Engineer: The target is ribosome-binding factor A from an unclassified member of the Parcubacteria group.

Target sequence: MPRRPEQLAQELRDQVGALLQQHIEFPEGTLVTVTRAEVTADGHSATVYLSVLPPERGPSALELLQLPLYELQGTLYKRLDRHPGPRIRFALEPSVSCPQ

Starting minibinder: MKELAERFEKVLKEELGLKVEEAEAFKLKDGRVKLFFRVRRGNKGNVYIFIESKKKLKKMSKEEIKALLKEATKFILQ

Here is the predicted structure of the unmutated complex.
């Protein structure tokens, strides 16, 4: 039975978090949170959302992730036991502060 | 190392009311520490990765840890 998209999204959040911990060294004093993942209905694409503290380090954290993205996706597919697995992209959570 | 993770885990559980499914600390070769937490509230969950020097982690007060984690967990506490 195929997994529902919400179950896959929860698994992606957890597995991506573990992979980031294992493979990425963010700068000292940086806290990165994997908050959620959104998977397309067909299961071919997913966006993994991050929150970064301090917030000004968000863009540089995303840049750090782009370099190893090939390797992260390959490792992720093995852990999910899916071939092909969803194509992953990273994005920052919007600020919770009111723009007004 | 696990004492550092346990301090943060206690704040997550006792001060912020979150369920902690994993809490780990890893030593990096230059004296930094990587903290990893998998945290839940109901059907929401977050994974946290924090890199900081061992010296700073030892010096942080409970109030400083709480303030950092309160900001970091705002997506799950709301």
């Amino acid at each position: 039975m195929p997994r529902r998209p919400e179950q896959l999204a929860q698994e992606l959040r957890d597995q991506v978090g573990a992979l980031l911990q294992q493979h990425i060294e963010f700068p000292e004093g940086t806290l990165v949170t994997v908050t959620r993942a959104e998977v397309t209905a067909d299961g071919h694409s997913a966006t993994v959302y991050l929150s970064v503290l301090p917030p000004e380090r968000g863009p540089s954290a995303l840049e750090l992730l782009q370099l190893p993205l090939y390797e992260l996706q390959g490792t992720l597919y093995k852990r999910l036991d899916r071939h092909p697995g969803p194509r992953i992209r990273f994005a920052l959570e919007p600020s919770v502060s009111c723009p007004q | 190392m696990k004492e550092l993770a346990e301090r943060f885990e206690k704040v997550l559980k006792e001060e912020l009311g979150l369920k902690v499914e994993e809490a780990e600390a890893f030593k990096l070769k230059d004296g930094r520490v990587k903290l990893f937490f998998r945290v839940r509230r109901g059907n929401k969950g977050n994974v946290y990765i924090f890199i900081e020097s061992k010296k700073k982690l030892k010096k942080m007060s409970k109030e400083e840890i709480k303030a950092l984690l309160k900001e970091a967990t705002k997506f799950i506490l709301q």

Analyst: All structures here are modelled, and their effects on binding are predicted rather than measured.

Engineer: What happens with tyrosine 48 to tryptophan and phenylalanine 50 to leucine, in the binder's third strand?

Analyst: That design scores below the start, which remains our reference. Trp48 keeps the contact with target Thr33 and adds Leu31, but Leu50 touches only Leu31, where phenylalanine also covered target Gly29 and Thr30. Losing that flat ring may outweigh the gain, though either edit could be responsible.

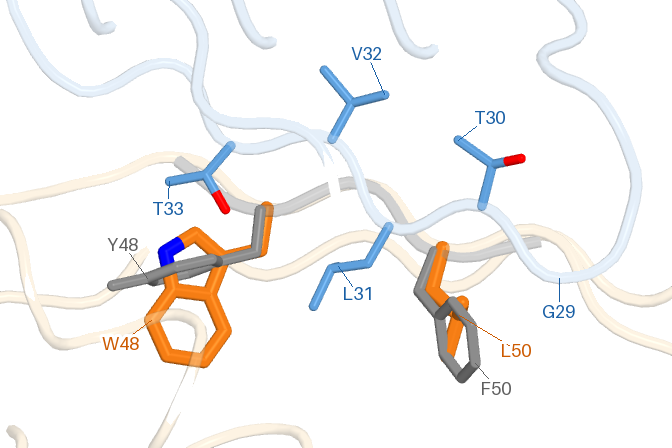
Tyrosine 48 to tryptophan and phenylalanine 50 to leucine, with old side chains gray, new ones orange, and target Gly29 through Thr33 blue. In every panel, a dashed line is a polar contact in that particular model; the text follows the consensus of the predictions, so the two can differ.

Engineer: And leucine 28 to methionine in the first strand, with isoleucine 49 to glutamine in the third?

Analyst: The pair is predicted to bind more weakly. Met28 gains contact with target Glu25. Gln49 trades isoleucine's packing against target Leu20 and Gln21 for a hydrogen bond to the Leu20 backbone and contact with target Phe26. A polar amide may suit this largely hydrophobic spot poorly.

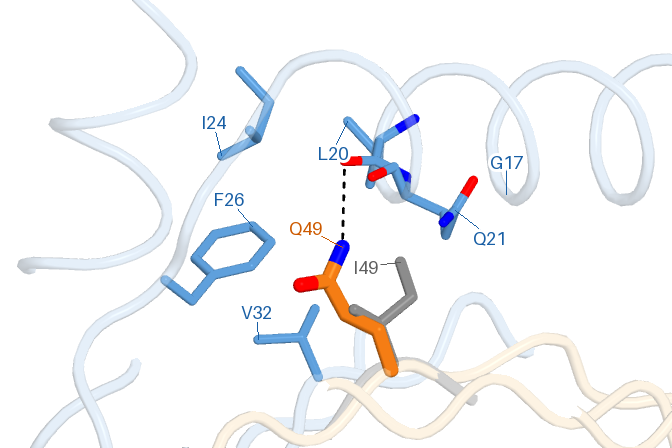
Isoleucine 49 to glutamine, near target Leu20, Gln21 and Phe26.

Engineer: What about aspartate 30 to glycine in a loop, and lysine 44 to arginine in the third strand?

Analyst: This scores above the reference and replaces it, so both edits carry forward. The contacts don't explain why: binder position 30 has no lasting contact with the target, and either side chain at 44 only grazes target Arg13.

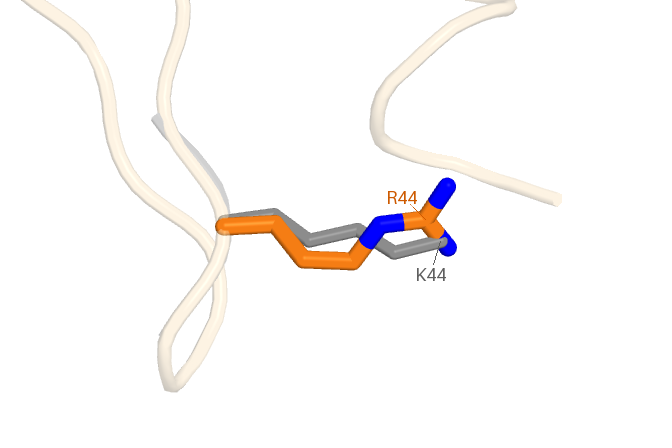
Lysine 44 to arginine, with no target residue near enough to show.

Engineer: How about lysine 34 to histidine in the second strand, and glutamate 52 to lysine in the third?

Analyst: Together they are expected to hurt. His34 still meets target Gln21 but lacks lysine's hydrogen bond to its backbone. Lys52 removes a like-charge pairing with target Glu28, yet forms no salt bridge, so the charge reversal may offer little compensation.

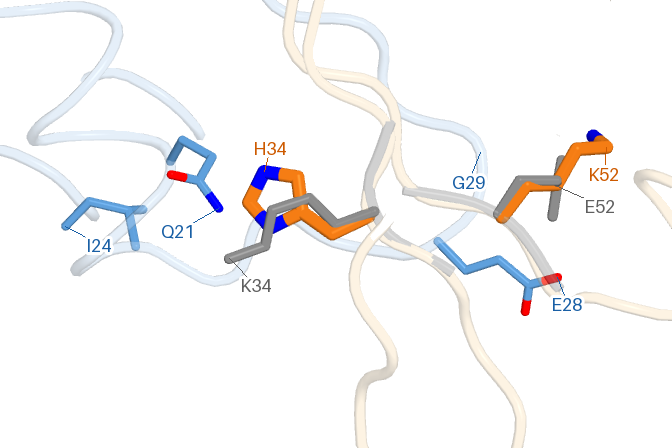
Lysine 34 to histidine and glutamate 52 to lysine, with target Gln21 and Glu28.

Engineer: What follows from phenylalanine 36 to leucine, in the second strand, with glutamate 52 to isoleucine?

Analyst: Predicted binding is far weaker. Phe36 spans Ala18 and Gln21 on the target helix, whereas Leu36 reaches only Gln21, and binder Phe26 and Lys34 lose their packing there. Ile52 merely skims target Glu28 and Gly29. The cost can't be divided between the edits.

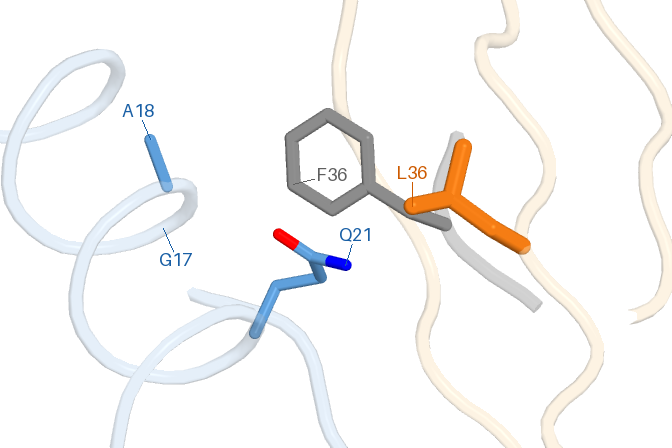
Phenylalanine 36 to leucine, beside target Gly17, Ala18 and Gln21.

Engineer: Take isoleucine 49 to phenylalanine, with phenylalanine 75 to leucine in the third helix.

Analyst: That scores far below the reference. Phe49 adds contacts with target Gly17, Val32 and Val34, while Leu75 keeps target Glu93 but loses Thr35 and Ser51. Binder Phe36 also leaves target Ala18. The larger ring at 49 might disturb the surrounding fit despite touching more residues.

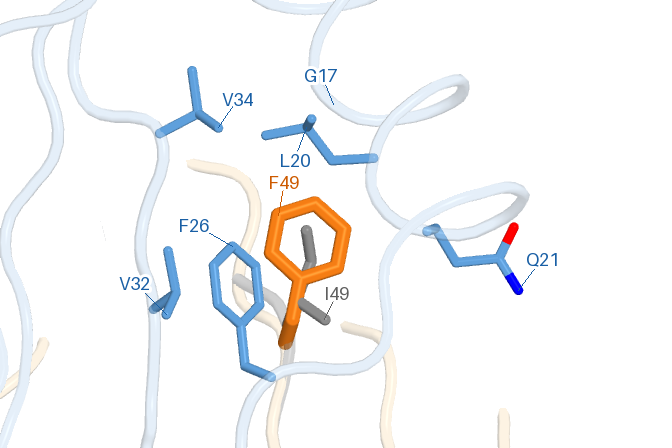
Isoleucine 49 to phenylalanine, among target Gly17, Leu20, Gln21, Val32 and Val34.

Engineer: And isoleucine 49 to asparagine with phenylalanine 75 to asparagine?

Analyst: This design is predicted to bind more weakly. Asn49 stays against target Leu20 and Gln21 and adds hydrogen bonds to the helix backbone, while Asn75 retains only target Thr35. Burying an amide means stripping away its water, a cost the new bonds may not repay.

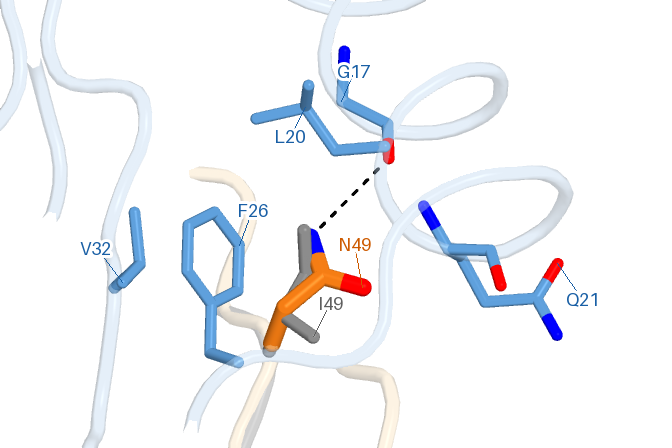
Isoleucine 49 to asparagine, near target Gly17, Leu20 and Gln21.

Engineer: What about valine 47 to lysine in the third strand, with phenylalanine 75 to glutamine?

Analyst: It scores about level with the reference, and neither edit is kept. Lys47 loses valine's close fit against target Gly17 and its backbone pairing with Val34. Gln75 holds target Thr35 but gives up Ser51 and Glu93. New contacts, including binder Leu68 against target Leu53, may compensate.

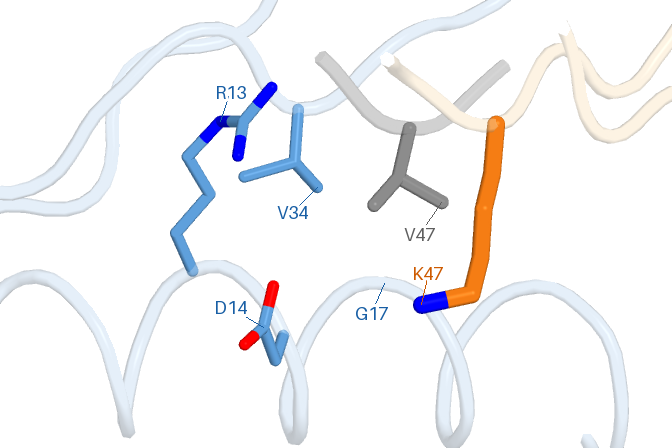
Valine 47 to lysine, with target Arg13, Asp14, Gly17 and Val34.

Engineer: How do valine 47 to proline and phenylalanine 50 to tyrosine fare?

Analyst: Predicted binding is essentially unchanged, so the reference stands. Proline often disrupts strands, but here it keeps a backbone hydrogen bond with target Val34, which its carbonyl can still accept, and adds contact with target Arg13. Tyr50 loses target Gly29 while keeping a ring over Thr30 and Leu31.

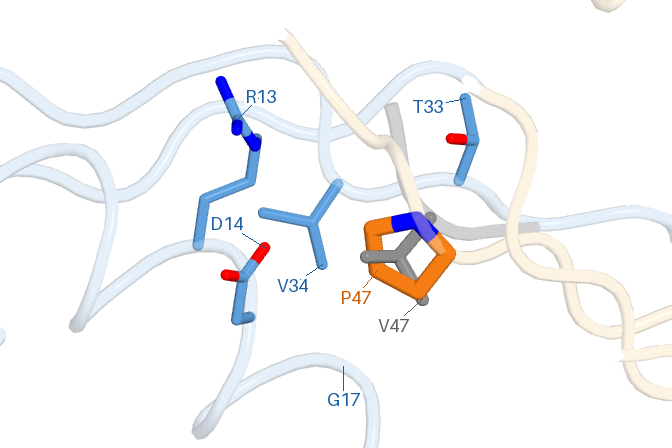
Valine 47 to proline, near target Arg13, Gly17, Thr33 and Val34.

Engineer: And isoleucine 49 to valine, with leucine 68 to tryptophan in the third helix?

Analyst: These are expected to hurt considerably. The shorter Val49 no longer reaches target Leu20, and Trp68 meets the same target Leu31 that leucine did. Binder Ile51 also loses target Phe26 and its backbone bond with Thr30. Too little bulk at 49, too much at 68, or both could unsettle the strand pairing.

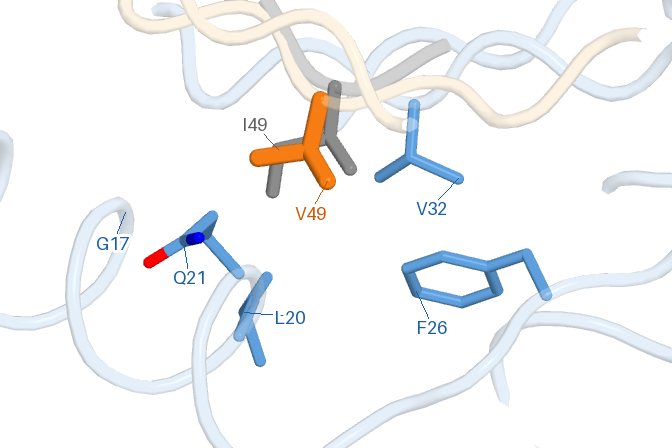
Isoleucine 49 to valine, beside target Leu20, Gln21 and Val32.

Engineer: What about arginine 38 to glycine in the second strand, with glutamate 52 to valine?

Analyst: The design scores far below the reference. Glycine removes the packing and salt bridge with target Asp14, and its flexibility may also loosen the strand. Val52 ends the like-charge pairing with target Glu28 but hardly engages it. Losing arginine is a plausible cause, though it isn't isolated.

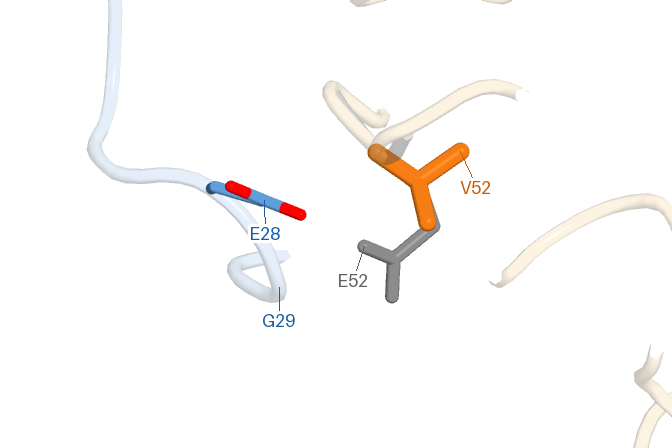
Glutamate 52 to valine, next to target Glu28 and Gly29.

Engineer: Suppose the edits are phenylalanine 36 to histidine and glutamate 52 to asparagine.

Analyst: Weaker binding is predicted. His36 keeps target Gln21 but loses Ala18, and Asn52 only brushes target Glu28 and Gly29. Binder Arg32 stops resting against Glu28, as in the earlier designs replacing Glu52, so that glutamate may help position its neighbours.

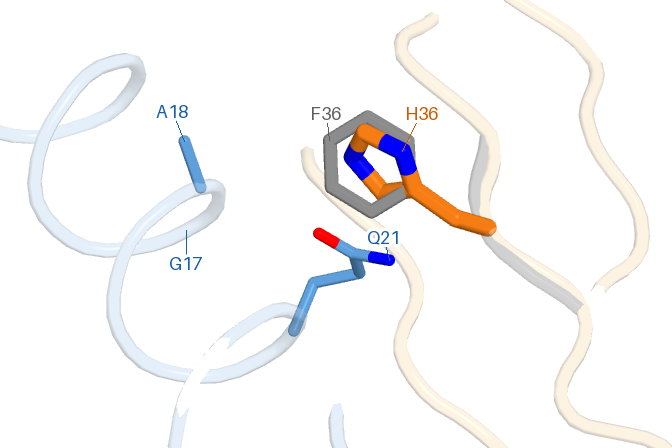
Phenylalanine 36 to histidine, with target Gly17, Ala18 and Gln21.

Engineer: And valine 47 to serine with isoleucine 51 to lysine, both in the third strand?

Analyst: That scores below the reference. Ser47 keeps its backbone pairing but loses target Gly17. Lys51 gains a salt bridge to target Glu25, while giving up isoleucine's contact with target Phe26 and its backbone bond to Thr30. The charge pair may be a poor exchange for that fit.

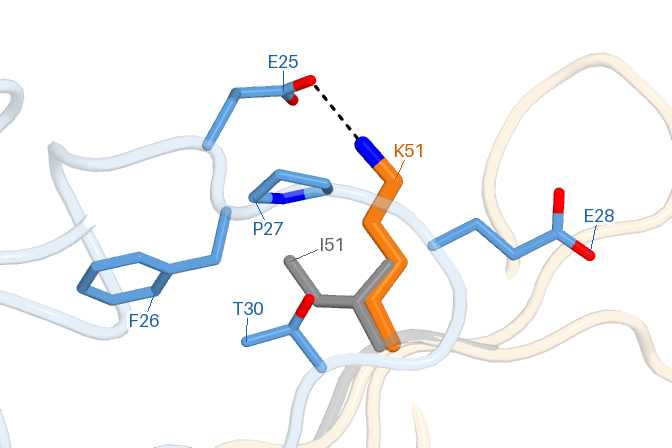
Isoleucine 51 to lysine, near target Glu25, Phe26, Glu28 and Thr30.

Engineer: How about phenylalanine 36 to asparagine, with lysine 56 to asparagine in the second helix?

Analyst: Little change is predicted, and the reference stays. Asn36 loses target Ala18, while position 56 remains at the fringe of target Glu28. New bonds from binder Arg40 to target Asp14 and from the binder Phe37 backbone to target Gln21 may compensate. So losing Ala18 alone probably doesn't explain the earlier results at 36.

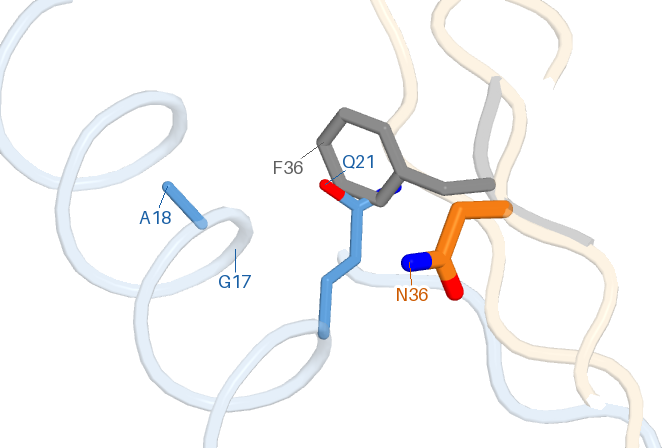
Phenylalanine 36 to asparagine, beside target Gly17, Ala18 and Gln21.

Engineer: What do glutamate 21 to leucine, in the first strand, and tyrosine 48 to leucine do?

Analyst: This design is predicted to bind more tightly and becomes the reference. Binder position 21 has no persistent target contact before or after. Leu48 covers target Leu31 and Thr33, as tyrosine does in the outgoing reference, and the backbone of binder Ala72 gains a hydrogen bond to Thr33. A compact hydrophobic side chain may let the helix settle closer, although Leu21 could contribute indirectly.

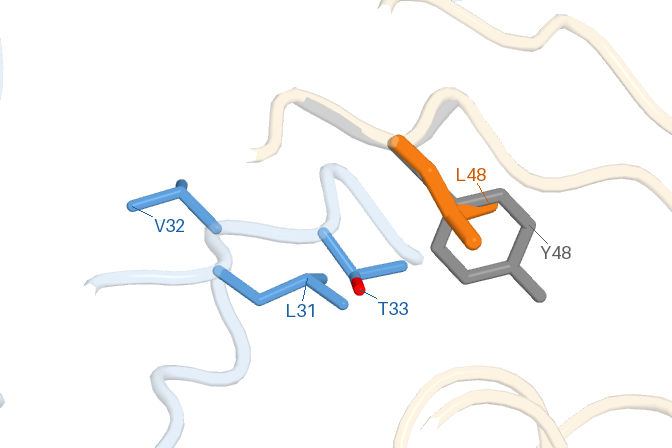
Tyrosine 48 to leucine, with target Leu31, Val32 and Thr33.

Engineer: And arginine 38 to histidine, with glycine 45 to leucine in the third strand?

Analyst: The combination is expected to hurt. Shorter and mostly uncharged, His38 loses the salt bridge to target Asp14. Leu45 lies against target Arg13 but lacks the backbone hydrogen bond glycine made to it. Either lost polar interaction could matter.

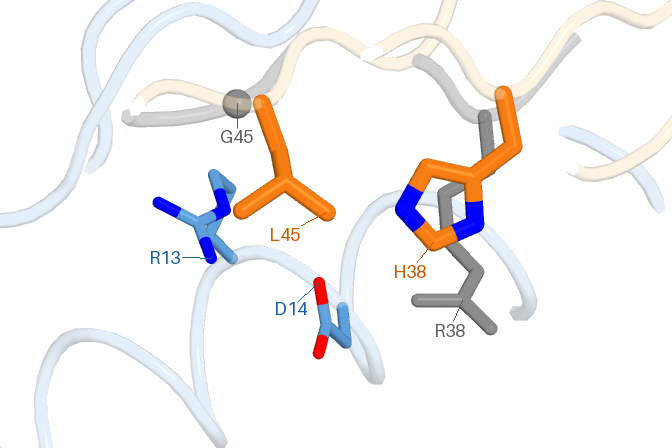
Glycine 45 to leucine and arginine 38 to histidine, near target Arg13 and Asp14.

Engineer: What about arginine 41 to phenylalanine in the second strand, and asparagine 46 to glycine in the third?

Analyst: They are expected to help, and both join the reference. Neither residue at 41 holds a target contact. Gly46 gives up asparagine's packing against target Thr33 and its hydrogen bond to the Thr35 backbone, while binder Phe75 shifts from target Ser51 to Pro94. These contacts offer no clear reason for the gain.

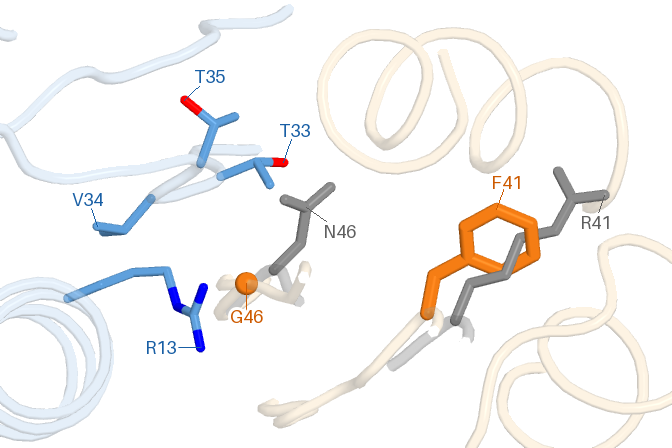
Asparagine 46 to glycine and arginine 41 to phenylalanine, with target Arg13 and Thr33 through Thr35.

Engineer: How does valine 47 to serine do alongside isoleucine 51 to histidine?

Analyst: It scores about the same, leaving the reference in place. Ser47 retains target Gly17 this time. His51 preserves the contacts with target Glu25 and Phe26 and the backbone pairing with Gly29 and Thr30, adding a hydrogen bond to the Phe26 backbone. That points to lysine as the trouble in the earlier serine design, though the references differ.

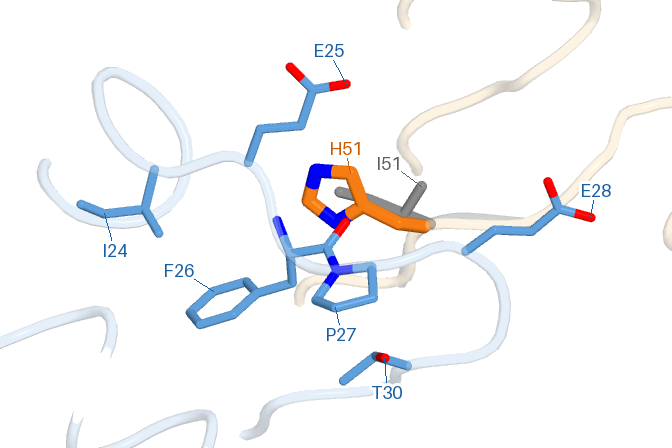
Isoleucine 51 to histidine, beside target Glu25, Phe26 and Thr30.

Engineer: And leucine 48 to asparagine with glutamate 52 to tyrosine?

Analyst: That design is predicted to bind far more weakly. Asn48 loses leucine's close contact with target Leu31 and Thr33, and Tyr52 scarcely reaches target Glu28 and Gly29. Binder Phe50 also slips off target Thr30. Less hydrophobic cover on the target strand is a likely contributor, but replacing Glu52 may matter too.

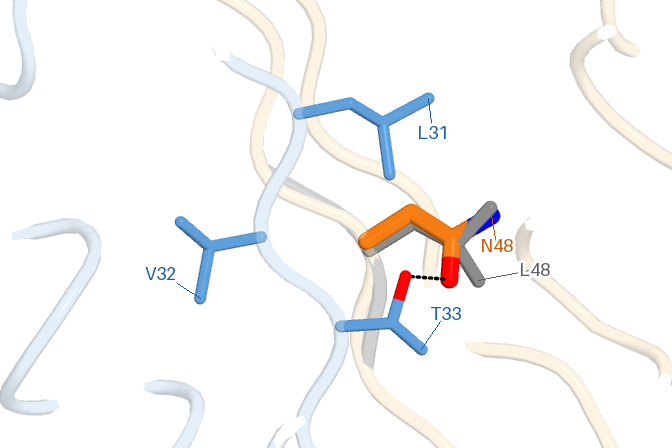
Leucine 48 to asparagine, near target Leu31, Val32 and Thr33.

Engineer: Which design is best overall?

Analyst: The current reference, which scores far above the start and has a confidently predicted interface. It carries glutamate 21 to leucine, aspartate 30 to glycine, arginine 41 to phenylalanine, lysine 44 to arginine, asparagine 46 to glycine and tyrosine 48 to leucine.

Final sequence: MKELAERFEKVLKEELGLKVLEAEAFKLKGGRVKLFFRVRFGNRGGVLIFIESKKKLKKMSKEEIKALLKEATKFILQ

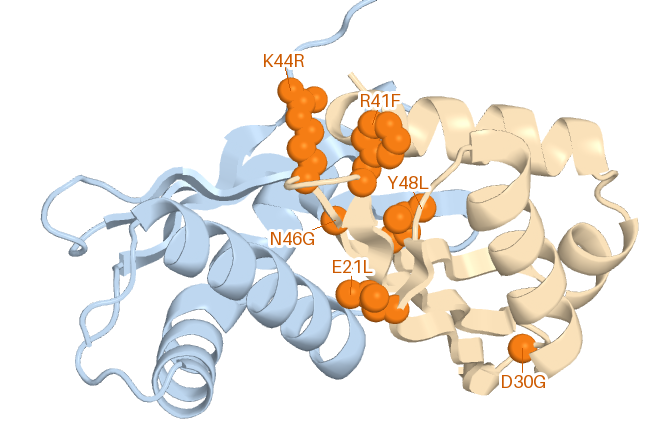
The final complex, with the target pale blue, the binder pale orange, and side chains differing from the start as orange spheres.

Engineer: So what does this target want from a binder?

Analyst: The predictions favor a strand that pairs its backbone, at binder positions 47, 49 and 51, with the target stretch from Gly29 to Val34. Along it they favor isoleucine at 49 against target Leu20 and Gln21, leucine at 48 over target Leu31 and Thr33, an aromatic ring at 50, and isoleucine or histidine at 51 against target Phe26. Around that core, binder Arg38 and Arg32 form salt bridges with target Asp14 and Glu25, binder Lys34 hydrogen bonds to target Gln21, and binder Leu68 and Ala72 cover target Leu31.

Binder positions 36, 47 and 75 accept some substitutions. The predictions argue against resizing Ile49, making 48 or 49 polar, or removing Arg38. Every design replacing Glu52 also scores below its reference, despite the apparent repulsion from target Glu28. Because the edits come in pairs, each of these single-position preferences remains an inference.